# Designing a minibinder for rat mitochondrial ribosome-recycling factor

Our target was mitochondrial ribosome-recycling factor from Rattus norvegicus.

Target sequence: ATKKAKAKGKGQPQARVNINTALVEDIISLEEVDEDMKSVMEALKDNFNKTLNIRTAPGSLDHITVVTADGKLALNQIGQISMKSPQLILVNMASFPECTAAAIKAIRESGMNLNPEVEGTLIRVPIPKVTREHREMLVKLAKQNTNKAKENLRKVRTNAMNKLKKSKDKTSEDTIRLIEKQISQMADDTVAELDRHLAAKTKELLG

Starting binder: GLTEEEFERQMRELLREFQREMDEIEARLEAARDDDDDDDDDEIDALMDELMMLMNEFLFRMNQIYYQYYEGQ

Predicted starting complex, target first:
Amino acid sequence: ATKKAKAKGKGQPQARVNINTALVEDIISLEEVDEDMKSVMEALKDNFNKTLNIRTAPGSLDHITVVTADGKLALNQIGQISMKSPQLILVNMASFPECTAAAIKAIRESGMNLNPEVEGTLIRVPIPKVTREHREMLVKLAKQNTNKAKENLRKVRTNAMNKLKKSKDKTSEDTIRLIEKQISQMADDTVAELDRHLAAKTKELLG
Amino acid sequence: GLTEEEFERQMRELLREFQREMDEIEARLEAARDDDDDDDDDEIDALMDELMMLMNEFLFRMNQIYYQYYEGQ
Repeated sequence: ATKKAKAKGKGQPQARVNINTALVEDIISLEEVDEDMKSVMEALKDNFNKTLNIRTAPGSLDHITVVTADGKLALNQIGQISMKSPQLILVNMASFPECTAAAIKAIRESGMNLNPEVEGTLIRVPIPKVTREHREMLVKLAKQNTNKAKENLRKVRTNAMNKLKKSKDKTSEDTIRLIEKQISQMADDTVAELDRHLAAKTKELLG
Repeated sequence: GLTEEEFERQMRELLREFQREMDEIEARLEAARDDDDDDDDDEIDALMDELMMLMNEFLFRMNQIYYQYYEGQ
């Protein structure tokens, strides 16, 4: 059960529906509906991570995957990453000098538009300047992508409701109402998740 | 390469242009959602596609400005 402290002063929240999906499988696949809704959410998360990314903090280099002869390693496992200035990160490869070329390649190919320079085993990574206006525009883009995801979610919900209509003459009205409630609850849960991801991305972009 | 002043000017100009175009598309989206015509779903989809294309153009041009700045440093 959810924590009731937030709901107690405002009345009892409506009980959540939890239909046994096997019992209604011949009417509608709630598992498939759930998978479709989660697919919308995962597409938004993927877009946030690949398209609306800021490349300004030294921690953003930590988990760059470096392909070495011994396998795939994170950059911070083979090099010492430090910030010399707000616009310059240093990666000291002295502990694993044989991986320096692989590290440079991984940094260049990371999608962060970085142009590393090497002096022996020291890699110098200039960091692009990011303005406040730039960050605010990326937030606006994140909001628009979230609105597109909500539109796609609405289409998933509508498709599910249309499939349910095909069974109304063969299924009790009480059962139809319970399935409709379950589908609406699933959609509401997904919208809440989309909003949480937008809020988290907004905080990341604005700092 | 660009000087710091040129970089900031070009970035501000790009972001102002992008904001203007996005605001125009958002206004058309709002108008389309207020209309109860069946063609609205196709228009909304087309406008959302236009926003995605605009975002990709913005990111491309922004990267070109960054490249020109850091090439000259």

Every structure and binding effect here was computed with a model, and none was measured.

## Round 1: N63D and Y66I

Following N63D and Y66I, in the binder's second helix, predicted binding stayed about the same. The model could not place either binder reliably, leaving no contacts to interpret. The starting sequence remained our working design, the best so far.

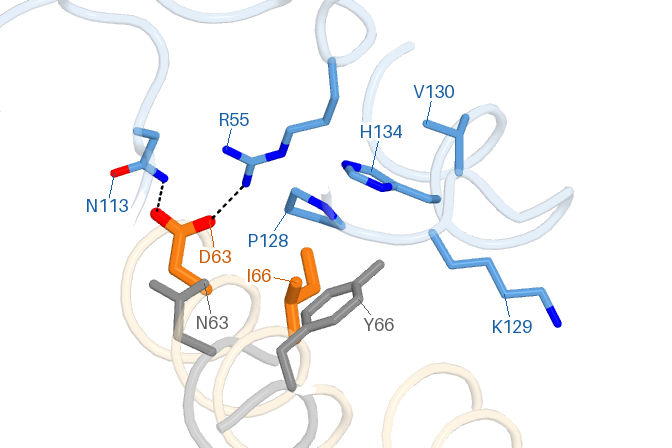
N63D and Y66I with target N113, P128 and H134, showing old side chains in gray, new ones in orange and target residues in blue. The close-ups each come from a single predicted structure, whose polar contacts are dashed; the text counts only contacts that most of the models share.

## Round 2: Y66T and Y67Q

Computationally, the binder carrying Y66T and Y67Q bound more favorably, and it became the working design. A credible pose emerged, with binder T66 against target P128 and binder Q67 grazing target N115. Shedding two bulky rings may have let the second helix settle beside these loops, though the replacements' contributions could not be separated.

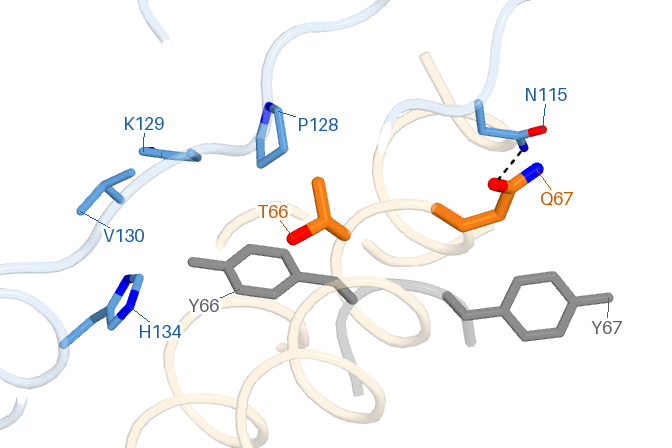
Y66T and Y67Q with target N115 and P128.

## Round 3: D41N and F58Q

The variant with D41N and F58Q was predicted to bind worse, and we dropped it. In the second helix, D41 had formed a salt bridge with target K155, while F58 had rested on target H134 and M137. Now the binder had no dependable pose. Losing the charge, the greasy ring or both could explain that.

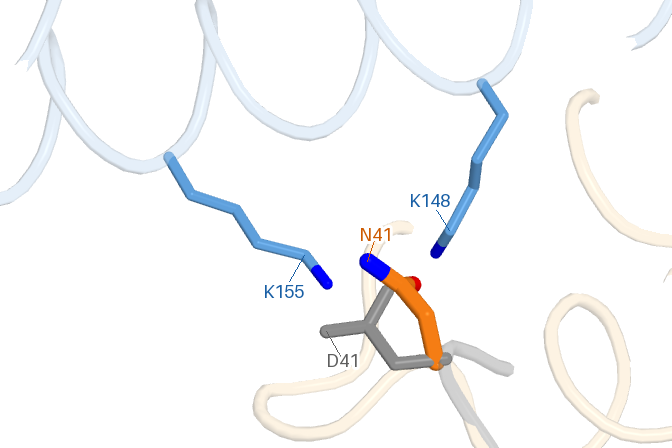
D41N, laid onto the earlier design's pose, with target K148 and K155.

## Round 4: L29G

Next came L29G, which gave a far looser binder in the model and was discarded. L29, in the first helix, had leaned on target Q144, and with glycine the pose became uncertain. Glycine offers no side chain for packing and tends to destabilize helices, so the binder's own fold may have suffered too.

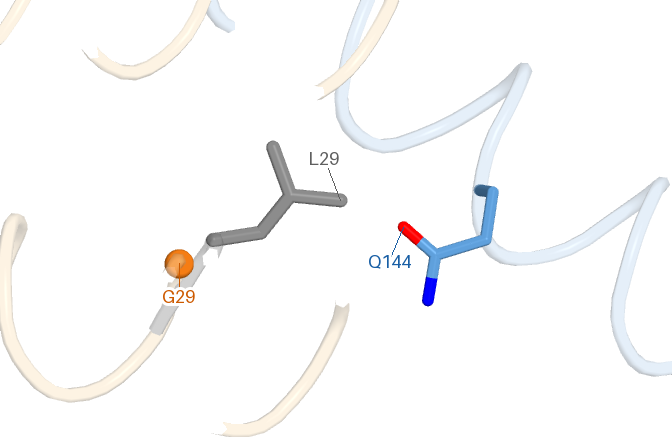
L29G with target Q144.

## Round 5: Y69W

Honestly, Y69W looked like a large improvement in predicted binding, and we kept it. Near the end of the second helix, tyrosine had found no consistent partner, whereas tryptophan lay across target P126, I127 and P128. Its broader ring probably suited that nonpolar stretch.

The pose also shifted. Binder F7 reached target P128, Q19 reached target M137, and E4 hydrogen-bonded to target Q87. Meanwhile, binder E26, R33 and D41 stopped packing against target Q144, E151 and K155, respectively.

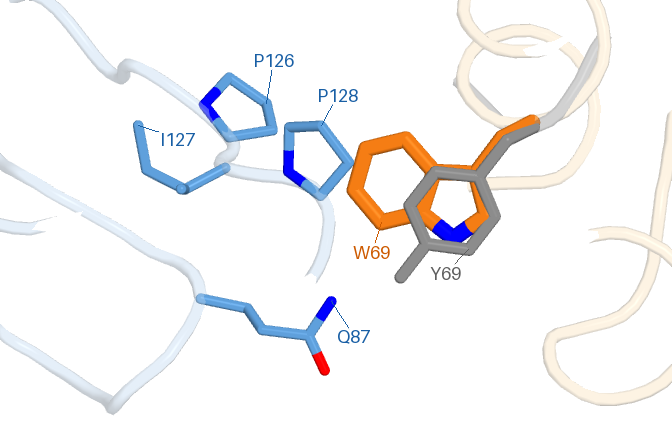
Y69W with target P126, I127 and P128, the old binder laid onto the new pose.

## Round 6: Q19I and N63S

In the modelled complex, the variant with Q19I and N63S bound much less favorably, so we left it behind. In the first helix, Q19 had touched target M137 and K140, but isoleucine retained only K140. In the second, N63 had hydrogen-bonded to target N113, which serine merely brushed. Binder M52 also lost target Q144. Both new side chains may have lacked the necessary reach.

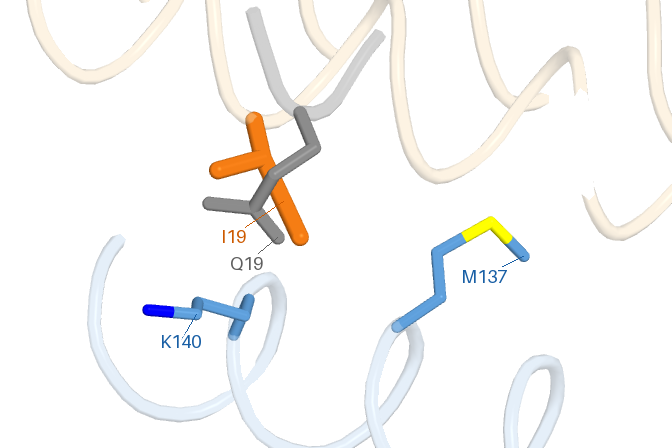
Q19I with target M137 and K140.

## Round 7: M55Q and Y70A

Following M55Q and Y70A, both in the second helix, predicted binding improved, giving us a new working design. M55 had nestled against target L141 and Q144. Glutamine kept the L141 contact and hydrogen-bonded to target Q144 and N145, a plausible match for a spot where greasy and polar groups meet.

Alanine at 70 still touched target P126, but gave up tyrosine's hydrogen bond to that backbone and its contact with target N115. Binder T66 and Q67 now packed against target P128 and N115, perhaps because they had more room, while binder Q19 lost target M137.

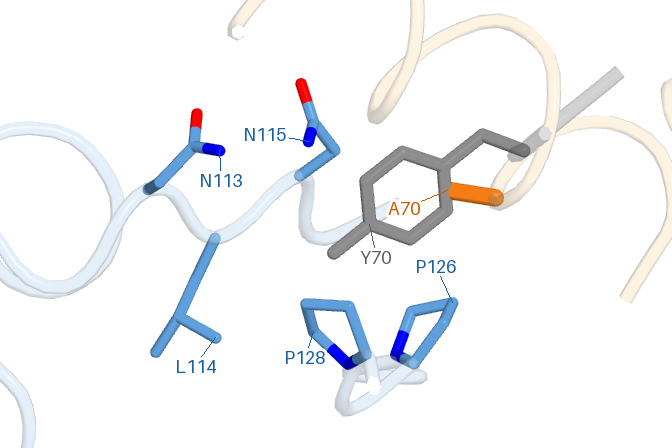
Y70A with target N115, P126 and P128.

## Round 8: L15I and Q67E

Computationally, the binder carrying L15I and Q67E bound better, and both replacements went forward. Their partners were unchanged: target E133, H134 and M137 for position 15 in the first helix, and target N115 for position 67 in the second. Elsewhere, binder Q19 and M22 gained contact with target M137, and binder L59 with target L52. The benefit may have come from subtly closer seating of the helices.

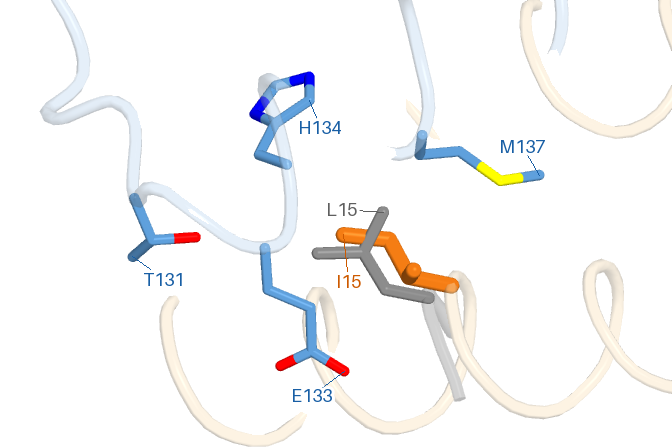
L15I with target E133, H134 and M137.

## Round 9: Q19R and E26K

The variant with Q19R and E26K, both in the first helix, was judged far worse in predicted binding and set aside. Arginine kept glutamine's contact with target M137 and formed a salt bridge to target E133, but binder R16 lost its own bridge there. Lysine at 26 forfeited glutamate's salt bridge to target K140 and hydrogen bond to target Q144. Both new positive charges sat near K140, so repulsion was a likely contributor.

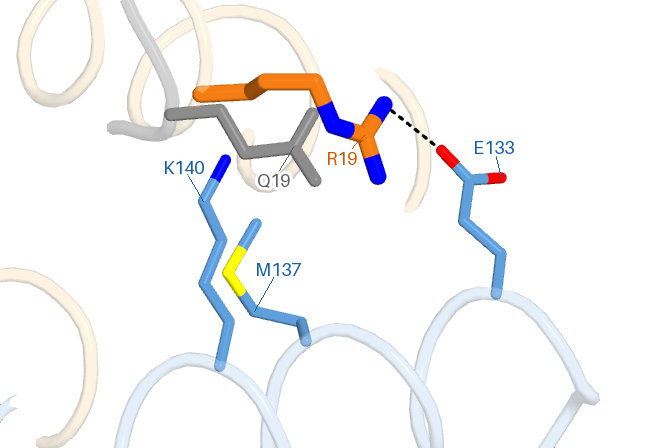
Q19R with target E133, M137 and K140.

## Round 10: F58L and E67D

Then came F58L and E67D, which made a looser binder in the model and were not kept. Leucine still met target M137 and L141, though with a smaller side chain, and aspartate hardly reached target N115, which glutamate had lain against. Binder M22, M62 and N63 also lost interactions with target M137, N113 and N115, respectively. Shrinking these second-helix residues may have loosened the fit.

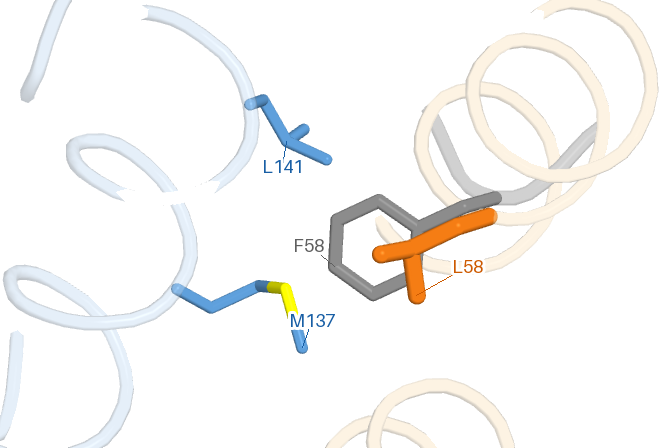
F58L with target M137 and L141.

## Round 11: M62R and T66I

Honestly, M62R with T66I looked like a wash for predicted binding, so the working design stood. Arginine retained methionine's contact with target H134, and isoleucine retained threonine's with target P128. Both lost target N113, including threonine's hydrogen bond, while binder A70 picked up target N115. The contacts did not explain why the losses cost so little.

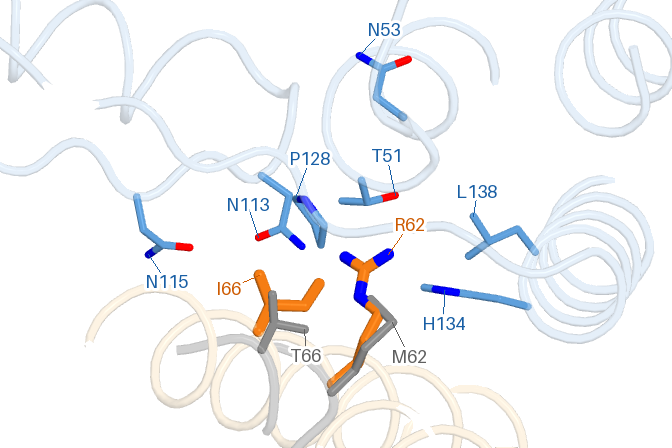
M62R and T66I with target N113, P128 and H134.

## Round 12: E4K

In the modelled complex, the E4K variant bound less favorably, and we dropped it. Early in the first helix, glutamate had only skimmed target Q87 and K129. Lysine put a positive charge beside K129, and farther away binder N63 lost its hydrogen bonds to target N113 and N115. Repulsion at the edge may have disturbed the wider interface.

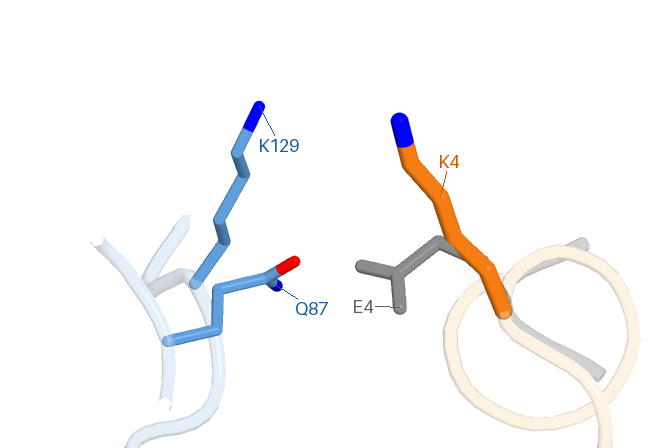
E4K with target Q87 and K129.

## Round 13: T66Y

Following T66Y, predicted binding was worse, so threonine stayed. Tyrosine kept target P128 and reached target R55, but lost the packing and hydrogen bond with target N113. Binder L59, M62 and N63 lost interactions too. Since isoleucine had been tolerated here alongside M62R, the ring's bulk seemed a likelier problem than the missing hydrogen bond.

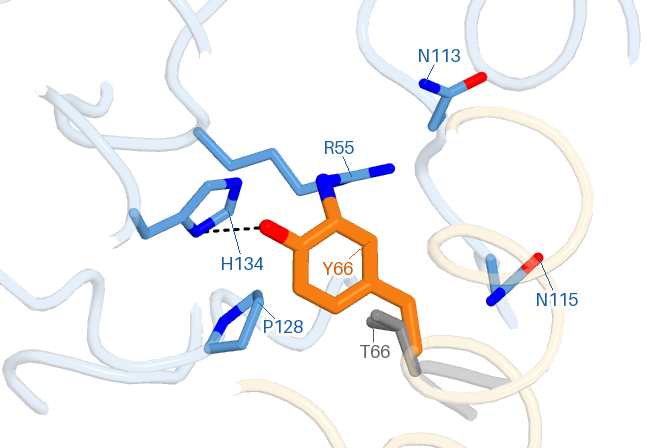
T66Y with target R55, N113 and P128.

## Round 14: F18Y

Computationally, the binder carrying F18Y bound comparably to the working design, which we retained. Either ring, in the first helix, made only glancing contact with target M137, so the added hydroxyl apparently had little to offer or disturb.

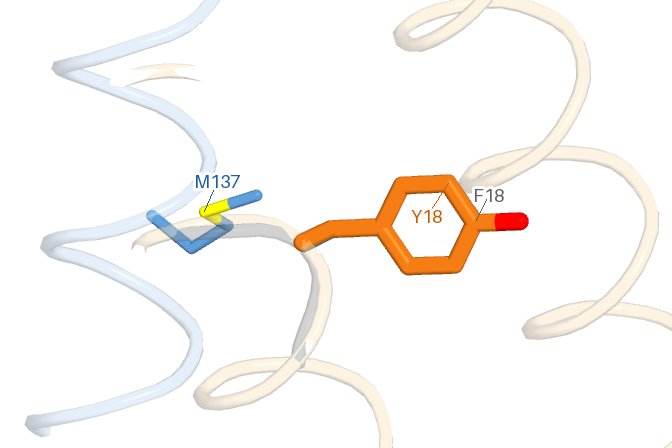
F18Y with target M137.

## Round 15: Q55W and Q73L

The variant with Q55W and Q73L was predicted to bind far worse and was discarded. Tryptophan spread over target M137, K140 and L141 but lost glutamine's hydrogen bonds to target Q144 and N145. Binder M22 lost K140 and L141, suggesting that the ring crowded it out. At the binder's tail, Q73 had touched target P126 and made a backbone hydrogen bond to target R124, whereas leucine only grazed them. Either replacement could have contributed.

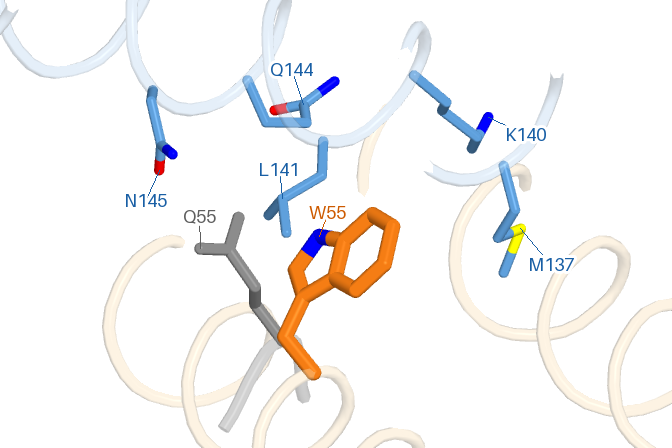
Q55W with target M137, K140, L141, Q144 and N145.

## What the target wants

The best design came from round 8 and carried L15I, M55Q, Y66T, Y67E, Y69W and Y70A. It had a confidently modelled interface and was predicted to bind far better than the start.

Final binder: GLTEEEFERQMRELIREFQREMDEIEARLEAARDDDDDDDDDEIDALMDELMMLQNEFLFRMNQITEQWAEGQ

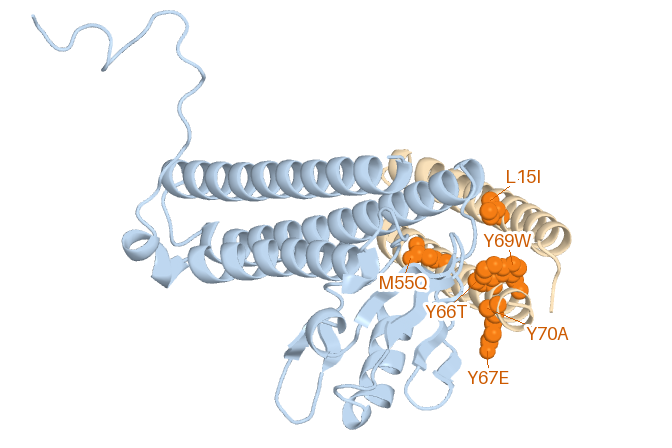
The whole final complex, with the target pale blue, the binder pale orange and side chains that differ from the start as orange spheres.

The predictions favored a broad aromatic at binder position 69 over target P126 to P128, the clearest gain from a single replacement. Nearby, they favored compact T66 and A70, with N63 and E67 reaching the target's N113 and N115 loop. Along the target helix, nonpolar binder residues I15, M22, F58 and M62 covered H134, M137 and L141, while binder Q55 supplied hydrogen bonds to target Q144 and N145. Much of this support came from paired replacements or modelled contacts alone.

The favored design also matched charges, pairing binder R16 and R33 with target E133 and E151, binder D23 and E26 with target K140, and binder D45 and D49 with target K155 and K148. The predictions argued against positive charge near target K129, glycine at binder position 29 and tyrosine at 66. Less conclusively, they disfavored positive charge near target K140, tryptophan at binder position 55 and smaller side chains at 58, 63 and 67.